Engineer: A tyrosine flanked by two more stands out on a loop of our target, a thioredoxin family protein from Bacillota. The binder is a nanobody, and numbering is sequential along each chain.

The target sequence is: MKEITYFYLKGCPYCRKADVLIERLIGENPHFADIPITKIEESENPEIAESYDYYYVPCLWIGQEKLHEGAPTKEQMRKALERALEE

The starting nanobody is: QVQLVESGGSLVQPGGSLRLSCAASGRSLGNMIIGWFRQAPGKEREFVAAIRWRRGRTNYADSAKGRFTLSRDNTKNTVYLQMNSLKPDDTAVYYCAAAKGKSFFDDEDMYDYWGQGTQVTVSS

In silico complex, binder last:
Amino acid sequence: MKEITYFYLKGCPYCRKADVLIERLIGENPHFADIPITKIEESENPEIAESYDYYYVPCLWIGQEKLHEGAPTKEQMRKALERALEE
Amino acid sequence: QVQLVESGGSLVQPGGSLRLSCAASGRSLGNMIIGWFRQAPGKEREFVAAIRWRRGRTNYADSAKGRFTLSRDNTKNTVYLQMNSLKPDDTAVYYCAAAKGKSFFDDEDMYDYWGQGTQVTVSS
Repeated sequence: MKEITYFYLKGCPYCRKADVLIERLIGENPHFADIPITKIEESENPEIAESYDYYYVPCLWIGQEKLHEGAPTKEQMRKALERALEE
Repeated sequence: QVQLVESGGSLVQPGGSLRLSCAASGRSLGNMIIGWFRQAPGKEREFVAAIRWRRGRTNYADSAKGRFTLSRDNTKNTVYLQMNSLKPDDTAVYYCAAAKGKSFFDDEDMYDYWGQGTQVTVSS
């Protein structure tokens, strides 16, 4: 399985929604709990954030493959987690 | 800390043009979003437009698209809002705001630094 890099901002309501959706999806499929997710706050890590090509948070990546950018839905978060389980 | 000072607000006729300035000081803008909000009498403050200081990418509210243009001058640490085809509905106090990070927001609560505002009046 692959590691997800997850850019966020403190106070962002869409990021809070993404966090809730991911927790709910882990509750529905325990295999999602095994996915390593590295959360990076973009304002505290500007050099790292600038190396990725995005403009809206929450933003999820596997390496340089963008999985999601912007306001999340449950289906979008599920697809990102499923992508991380693929080989 | 960032300090923001707006200028350029005035009285204009419908169909007229006006350029607002937002001069920033206190720190480098390189990792910031600079935005404009406005508040008309009796209404909530609403997003107008924002520019990512680094690389100059812009984001406009629907009400501003096609009429308003953001630009920046790196040497003066200043953002400009060029407003064309002004309508009475554009009458408002215009505020410059800044947020740390690189992501765009139309939510005023995501902006950490605010200017005092400049009045734009479009009168018939």

Analyst: Structures and binding effects alike come from computation rather than measurement. The nanobody's CDR3 loop lies against target Glu42, Tyr54 through Val57, and a patch around Leu9 and Cys12. Its CDR2 arginines face target Glu50 and Tyr55, while CDR1 touches Pro46.

Engineer: In the binder, does glycine 101 to arginine help or hurt?

Analyst: It hurts badly in the prediction. This CDR3 glycine only grazes target Glu42 and Ser43, yet the variant has no reliable bound arrangement. The loop may need glycine's small size or backbone freedom.

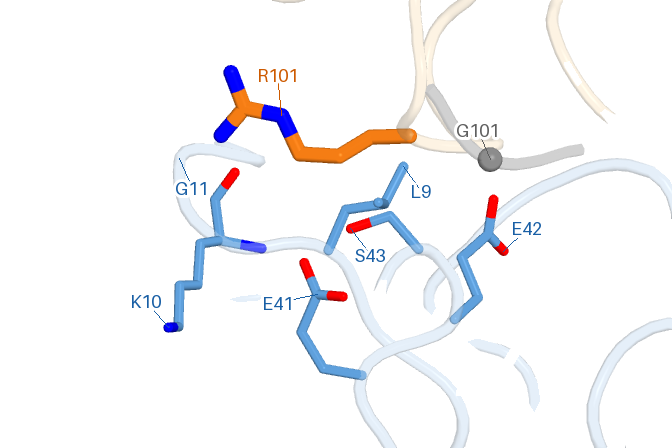
Glycine 101 to arginine is overlaid on the earlier pose near target Glu42 and Ser43, with the old residue gray, the new orange and the target blue. Here and below, any dashes link polar atoms that lie close in one sampled model; the text follows the consensus of the predictions, so the two can differ.

Engineer: Is binding impaired by lysine 102 to leucine?

Analyst: Yes, predicted binding is severely impaired. In CDR3, Lys102 hydrogen-bonds to the backbone of target Ala49, Tyr52 and Tyr54, while its own backbone bonds to Glu42. Leucine has no amino group to offer those backbone oxygens, which probably explains why no convincing complex emerges.

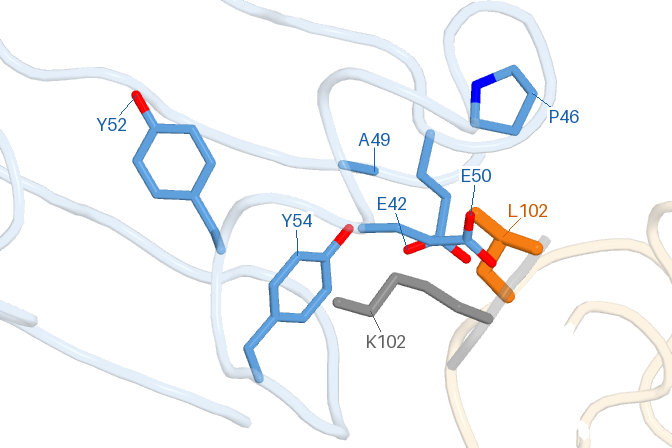
Lysine 102 to leucine appears among target Glu42, Ala49, Tyr52 and Tyr54.

Engineer: Imagine the working design with only arginine 52 to glycine and phenylalanine 104 to aspartate. How does its affinity compare?

Analyst: Expected affinity is far lower. Binder Arg52 forms a salt bridge with target Glu50 and leans on Tyr55. Binder Phe104 rests against target Tyr55 and Tyr56, and bonds backbone to backbone with Tyr55. With both replaced, placement becomes uncertain, and neither swap can be blamed alone.

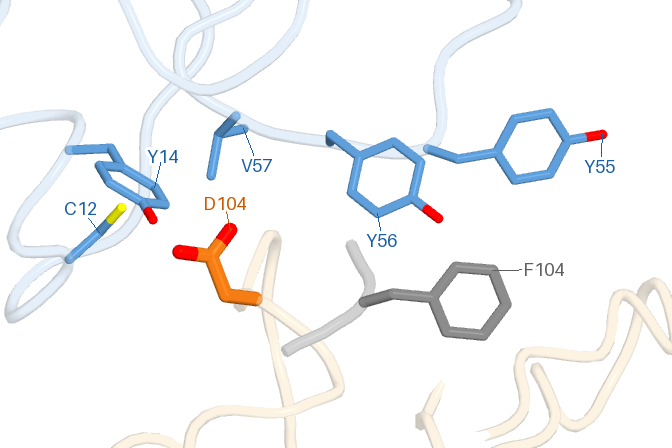
Phenylalanine 104 to aspartate is overlaid on the earlier pose beside target Tyr55 and Tyr56.

Engineer: Does phenylalanine 105 to tyrosine improve binding, or is it a liability?

Analyst: It's a predicted liability. Phe105 in CDR3 covers target Leu9, Cys12 and Val57, whereas tyrosine keeps only Leu9. The added hydroxyl seems a poor fit for this nonpolar patch.

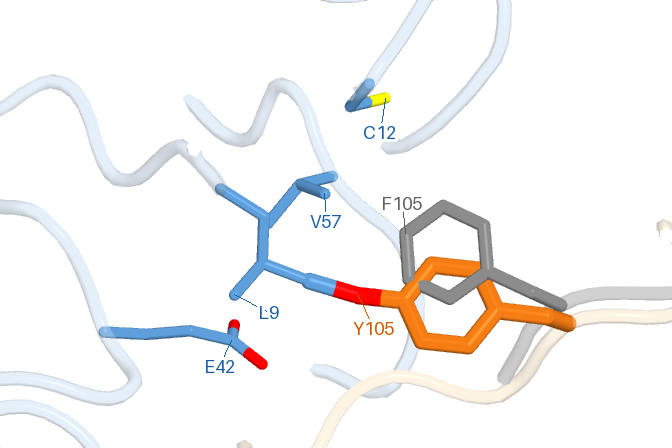
Phenylalanine 105 to tyrosine is shown with target Leu9, Cys12 and Val57.

Engineer: Give a verdict on serine 103 to asparagine with phenylalanine 104 to valine: tighter, looser or the same?

Analyst: Much looser, as modelled, with no dependable pose. Binder Ser103 hydrogen-bonds to target Glu42 through both backbone and side chain, tucked against Tyr56 and Val57. Asparagine may crowd that space while valine removes the neighboring ring, but this variant cannot separate the effects.

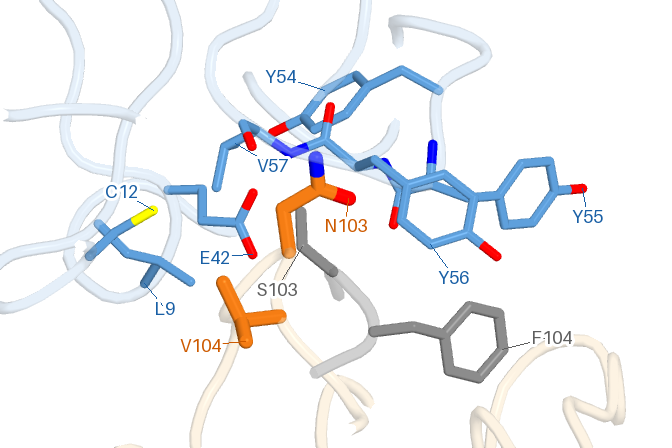
Serine 103 to asparagine and phenylalanine 104 to valine are overlaid on the earlier pose near target Glu42, Tyr55 and Tyr56.

Engineer: Does asparagine 59 to tyrosine help or hurt?

Analyst: Neither, by prediction. Both side chains at this CDR2 position merely brush target Tyr56, so the ring adds little contact. The starting sequence remains the working design.

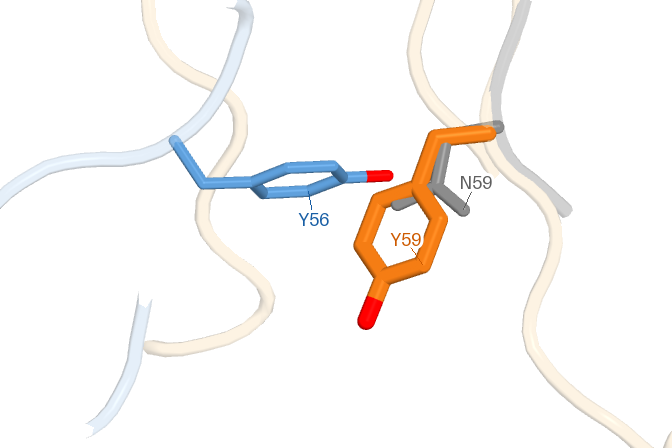
Asparagine 59 to tyrosine appears beside target Tyr56.

Engineer: Is binding impaired by asparagine 31 to histidine with arginine 57 to valine?

Analyst: Not at all; predicted binding is enhanced. In CDR1, His31 sits against target Pro46 as asparagine does, and in CDR2, Val57 retains arginine's contact with target Tyr55. A ring and a compact nonpolar group may suit those surfaces, but the partners are unchanged and neither swap earns separate credit. Both enter the working design.

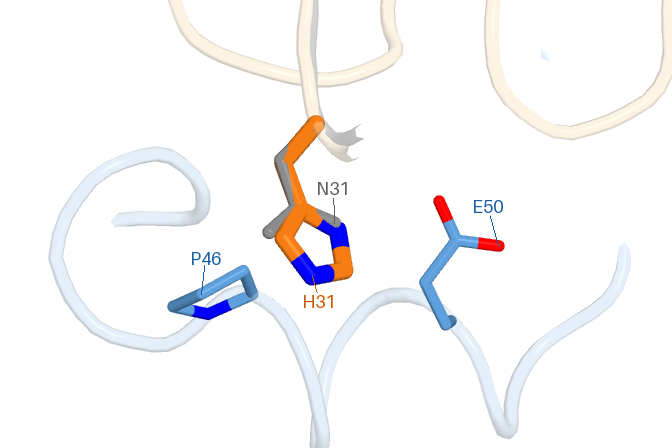
Asparagine 31 to histidine is shown with target Pro46 and Glu50.

Engineer: Picture that design with arginine 55 to alanine and phenylalanine 104 to serine. Where does affinity land?

Analyst: Far lower, computationally, and without a trustworthy pose. Binder Arg55 now only skims target Glu50, so losing the Phe104 ring against target Tyr55 and Tyr56 is the likelier cause, though that is an inference.

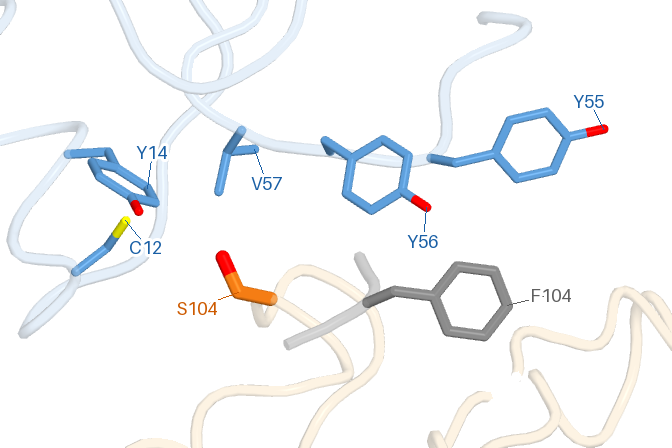
Phenylalanine 104 to serine is overlaid on the earlier pose near target Tyr55 and Tyr56.

Engineer: Is phenylalanine 104 to valine alone an improvement or a liability?

Analyst: A large predicted liability, leaving the binder's position unresolved. Valine could in principle keep the backbone bond to target Tyr55, so the ring's broad contact with Tyr55 and Tyr56 appears to matter in itself.

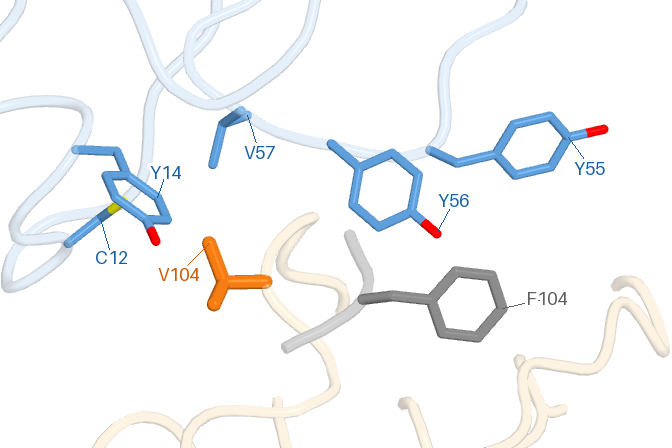
Phenylalanine 104 to valine is overlaid on the earlier pose beside target Tyr55 and Tyr56.

Engineer: Your verdict on aspartate 112 to alanine: tighter, looser or the same?

Analyst: About the same, as computed. Neither residue at this CDR3 position keeps steady contact with the target, and the swap is not carried forward.

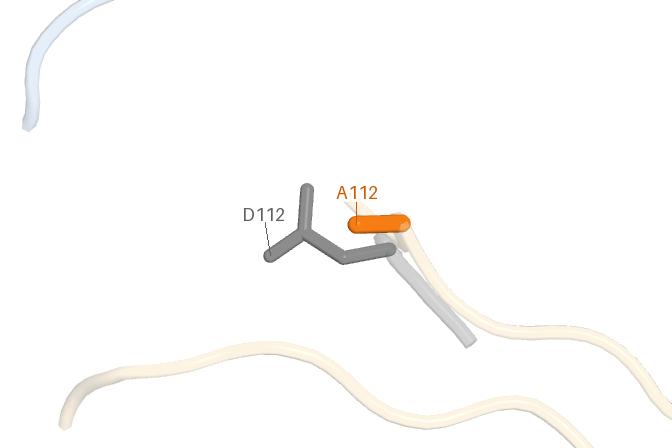
Aspartate 112 to alanine is shown with no target residue close enough to draw.

Engineer: Does arginine 52 to lysine help or hurt?

Analyst: It hurts predicted binding greatly. In the working design, Arg52 pairs with target Glu50 and hydrogen-bonds to the backbone of Tyr54. Lysine yields no credible complex, so positive charge alone seems insufficient here.

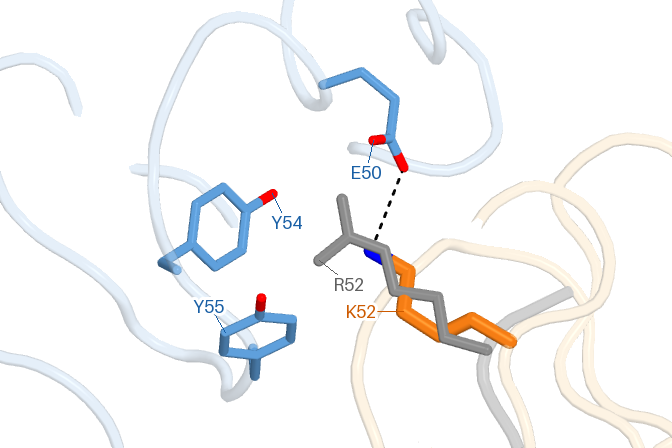
Arginine 52 to lysine appears with target Glu50, Tyr54 and Tyr55.

Engineer: Is binding impaired by lysine 100 to arginine with serine 103 to aspartate?

Analyst: Yes, heavily in the prediction, which settles on no firm pose. Binder Lys100 only grazes target Leu9 and Ser43, whereas Ser103 bonds to target Glu42. Aspartate would plausibly repel that glutamate, although the arginine may contribute too.

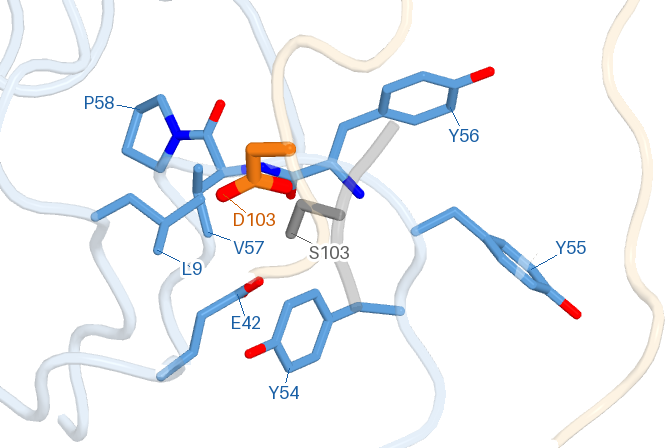
Serine 103 to aspartate is overlaid on the earlier pose near target Glu42, Tyr56 and Val57.

Engineer: Suppose the only difference is alanine 99 to leucine. How does affinity compare?

Analyst: Predicted affinity is higher. Ala99 in CDR3 has no lasting target contact, while leucine just reaches target Leu9, and neighboring Lys100 now settles against target Ser43. With so little direct contact, the bulkier side chain may work by supporting the loop. Leu99 joins the working design.

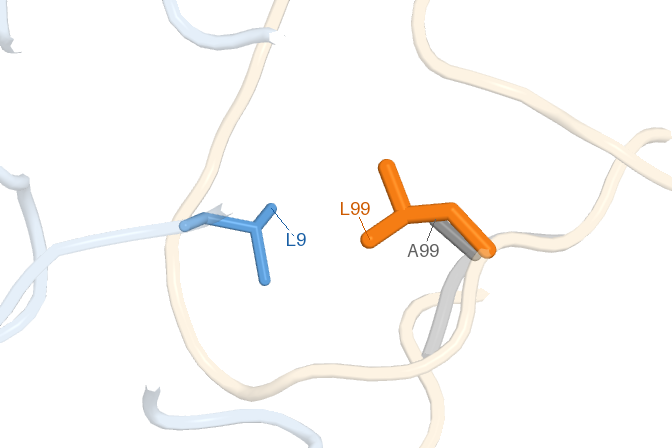
Alanine 99 to leucine appears beside target Leu9.

Engineer: Does lysine 102 to arginine with phenylalanine 105 to leucine improve binding, or is it a liability?

Analyst: It's a major liability as modelled, with no reliable placement. Arginine's broad tip may not fit where lysine meets the target backbone, and leucine may cover target Leu9, Cys12 and Val57 less fully than phenylalanine. Either or both could be responsible.

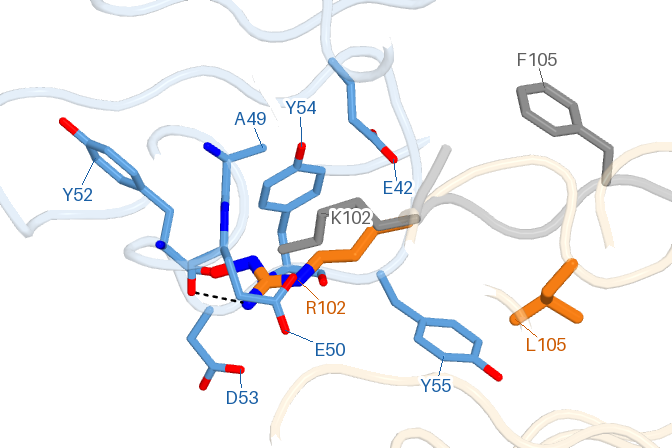
Lysine 102 to arginine and phenylalanine 105 to leucine are shown with target Glu42, Ala49, Tyr52 and Tyr54.

Engineer: And glycine 101 to proline: tighter, looser or the same?

Analyst: Far looser, by prediction. Glycine's light touch on target Glu42 and Ser43 gives way to an uncertain pose. Since arginine and proline both fail, the loop probably needs a tight fit or backbone shape that glycine allows.

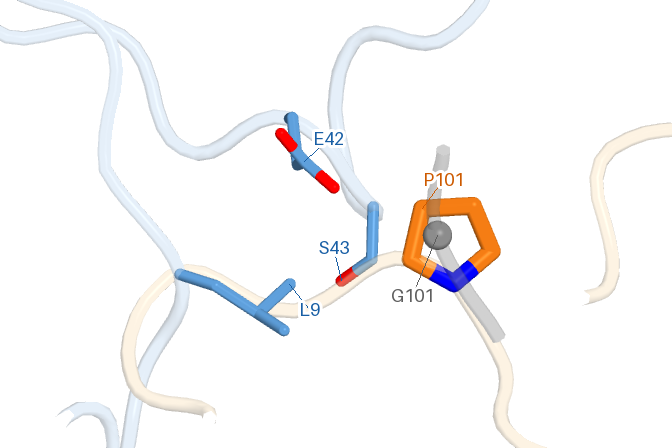
Glycine 101 to proline is overlaid on the earlier pose near target Leu9, Glu42 and Ser43.

Engineer: Does arginine 55 to glycine help or hurt?

Analyst: Neither, as computed. A faint contact with target Glu50 disappears, while binder His31 gains a hydrogen bond and binder Arg54 a salt bridge to that glutamate, perhaps compensating. The working design keeps Arg55.

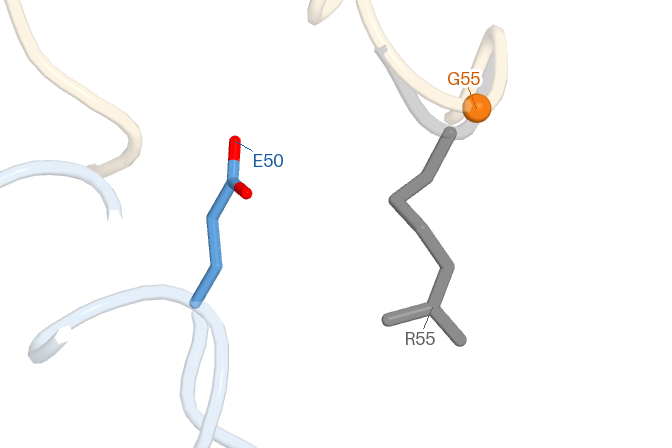
Arginine 55 to glycine appears beside target Glu50.

Engineer: Is binding impaired by asparagine 59 to serine?

Analyst: Yes, predicted binding falls sharply, and no clear pose remains. Binder Asn59 hardly touches target Tyr56, and tyrosine is tolerated in its place, so the contacts don't explain this.

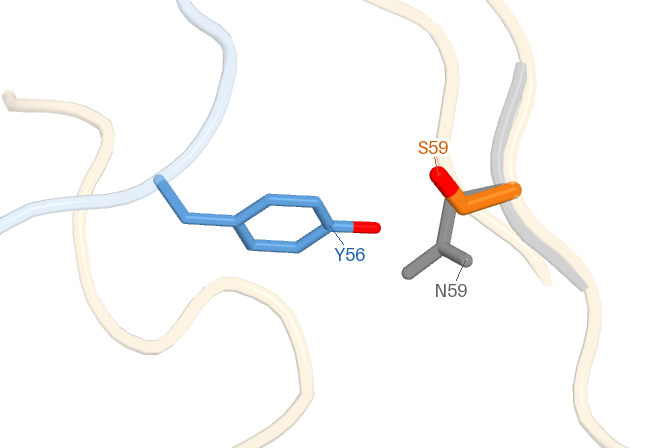
Asparagine 59 to serine is overlaid on the earlier pose beside target Tyr56.

Engineer: Imagine changing only arginine 52 to asparagine. What happens to affinity?

Analyst: It's predicted to rise. Position 52 gives up its bonds to target Glu50 and Tyr54 and lies against Tyr55, which binder Arg55 now contacts too. Given the lysine result, a shorter, neutral side chain may let CDR2 settle differently. The swap is kept.

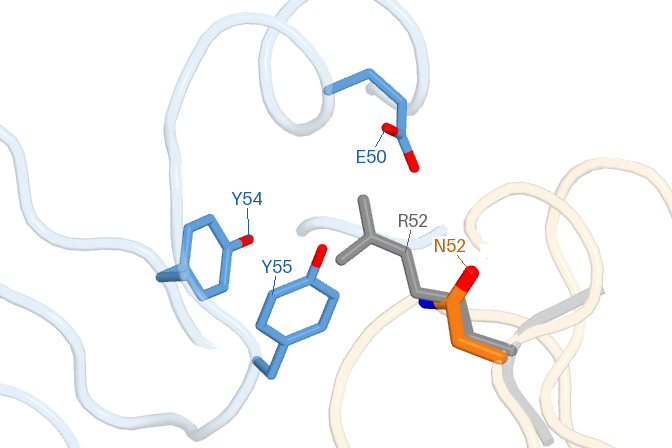
Arginine 52 to asparagine is shown with target Glu50, Tyr54 and Tyr55.

Engineer: Which design comes out best overall?

Analyst: The one carrying His31, Asn52, Val57 and Leu99, with far better predicted binding than the start. Its Arg54 and Arg55 both form salt bridges with target Glu50, and its Asn59 hydrogen-bonds to target Tyr56.

Its sequence is: QVQLVESGGSLVQPGGSLRLSCAASGRSLGHMIIGWFRQAPGKEREFVAAINWRRGVTNYADSAKGRFTLSRDNTKNTVYLQMNSLKPDDTAVYYCAALKGKSFFDDEDMYDYWGQGTQVTVSS

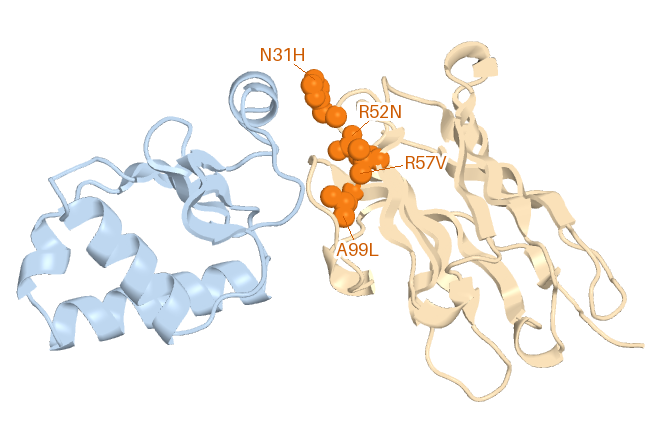
The final complex shows the target in pale blue and the binder in pale orange, with side chains that differ from the start as orange spheres.

Engineer: So what does this target want from a binder?

Analyst: The predictions favor an intact CDR3 core: glycine at 101, lysine at 102 to bond with the target backbone, and phenylalanines at 104 and 105 for the target's tyrosines and nonpolar patch. A small hydroxyl at 103 appears to suit target Glu42, though that position changes only in paired swaps.

Around that core, they favor leucine at binder position 99, asparagine at 52, and histidine at 31 together with valine at 57, with CDR2 arginine available to target Glu50. They disfavor bulk or rigidity at binder position 101, leucine at 102, losing the ring at 104, adding a hydroxyl at 105, lysine at 52 and serine at 59.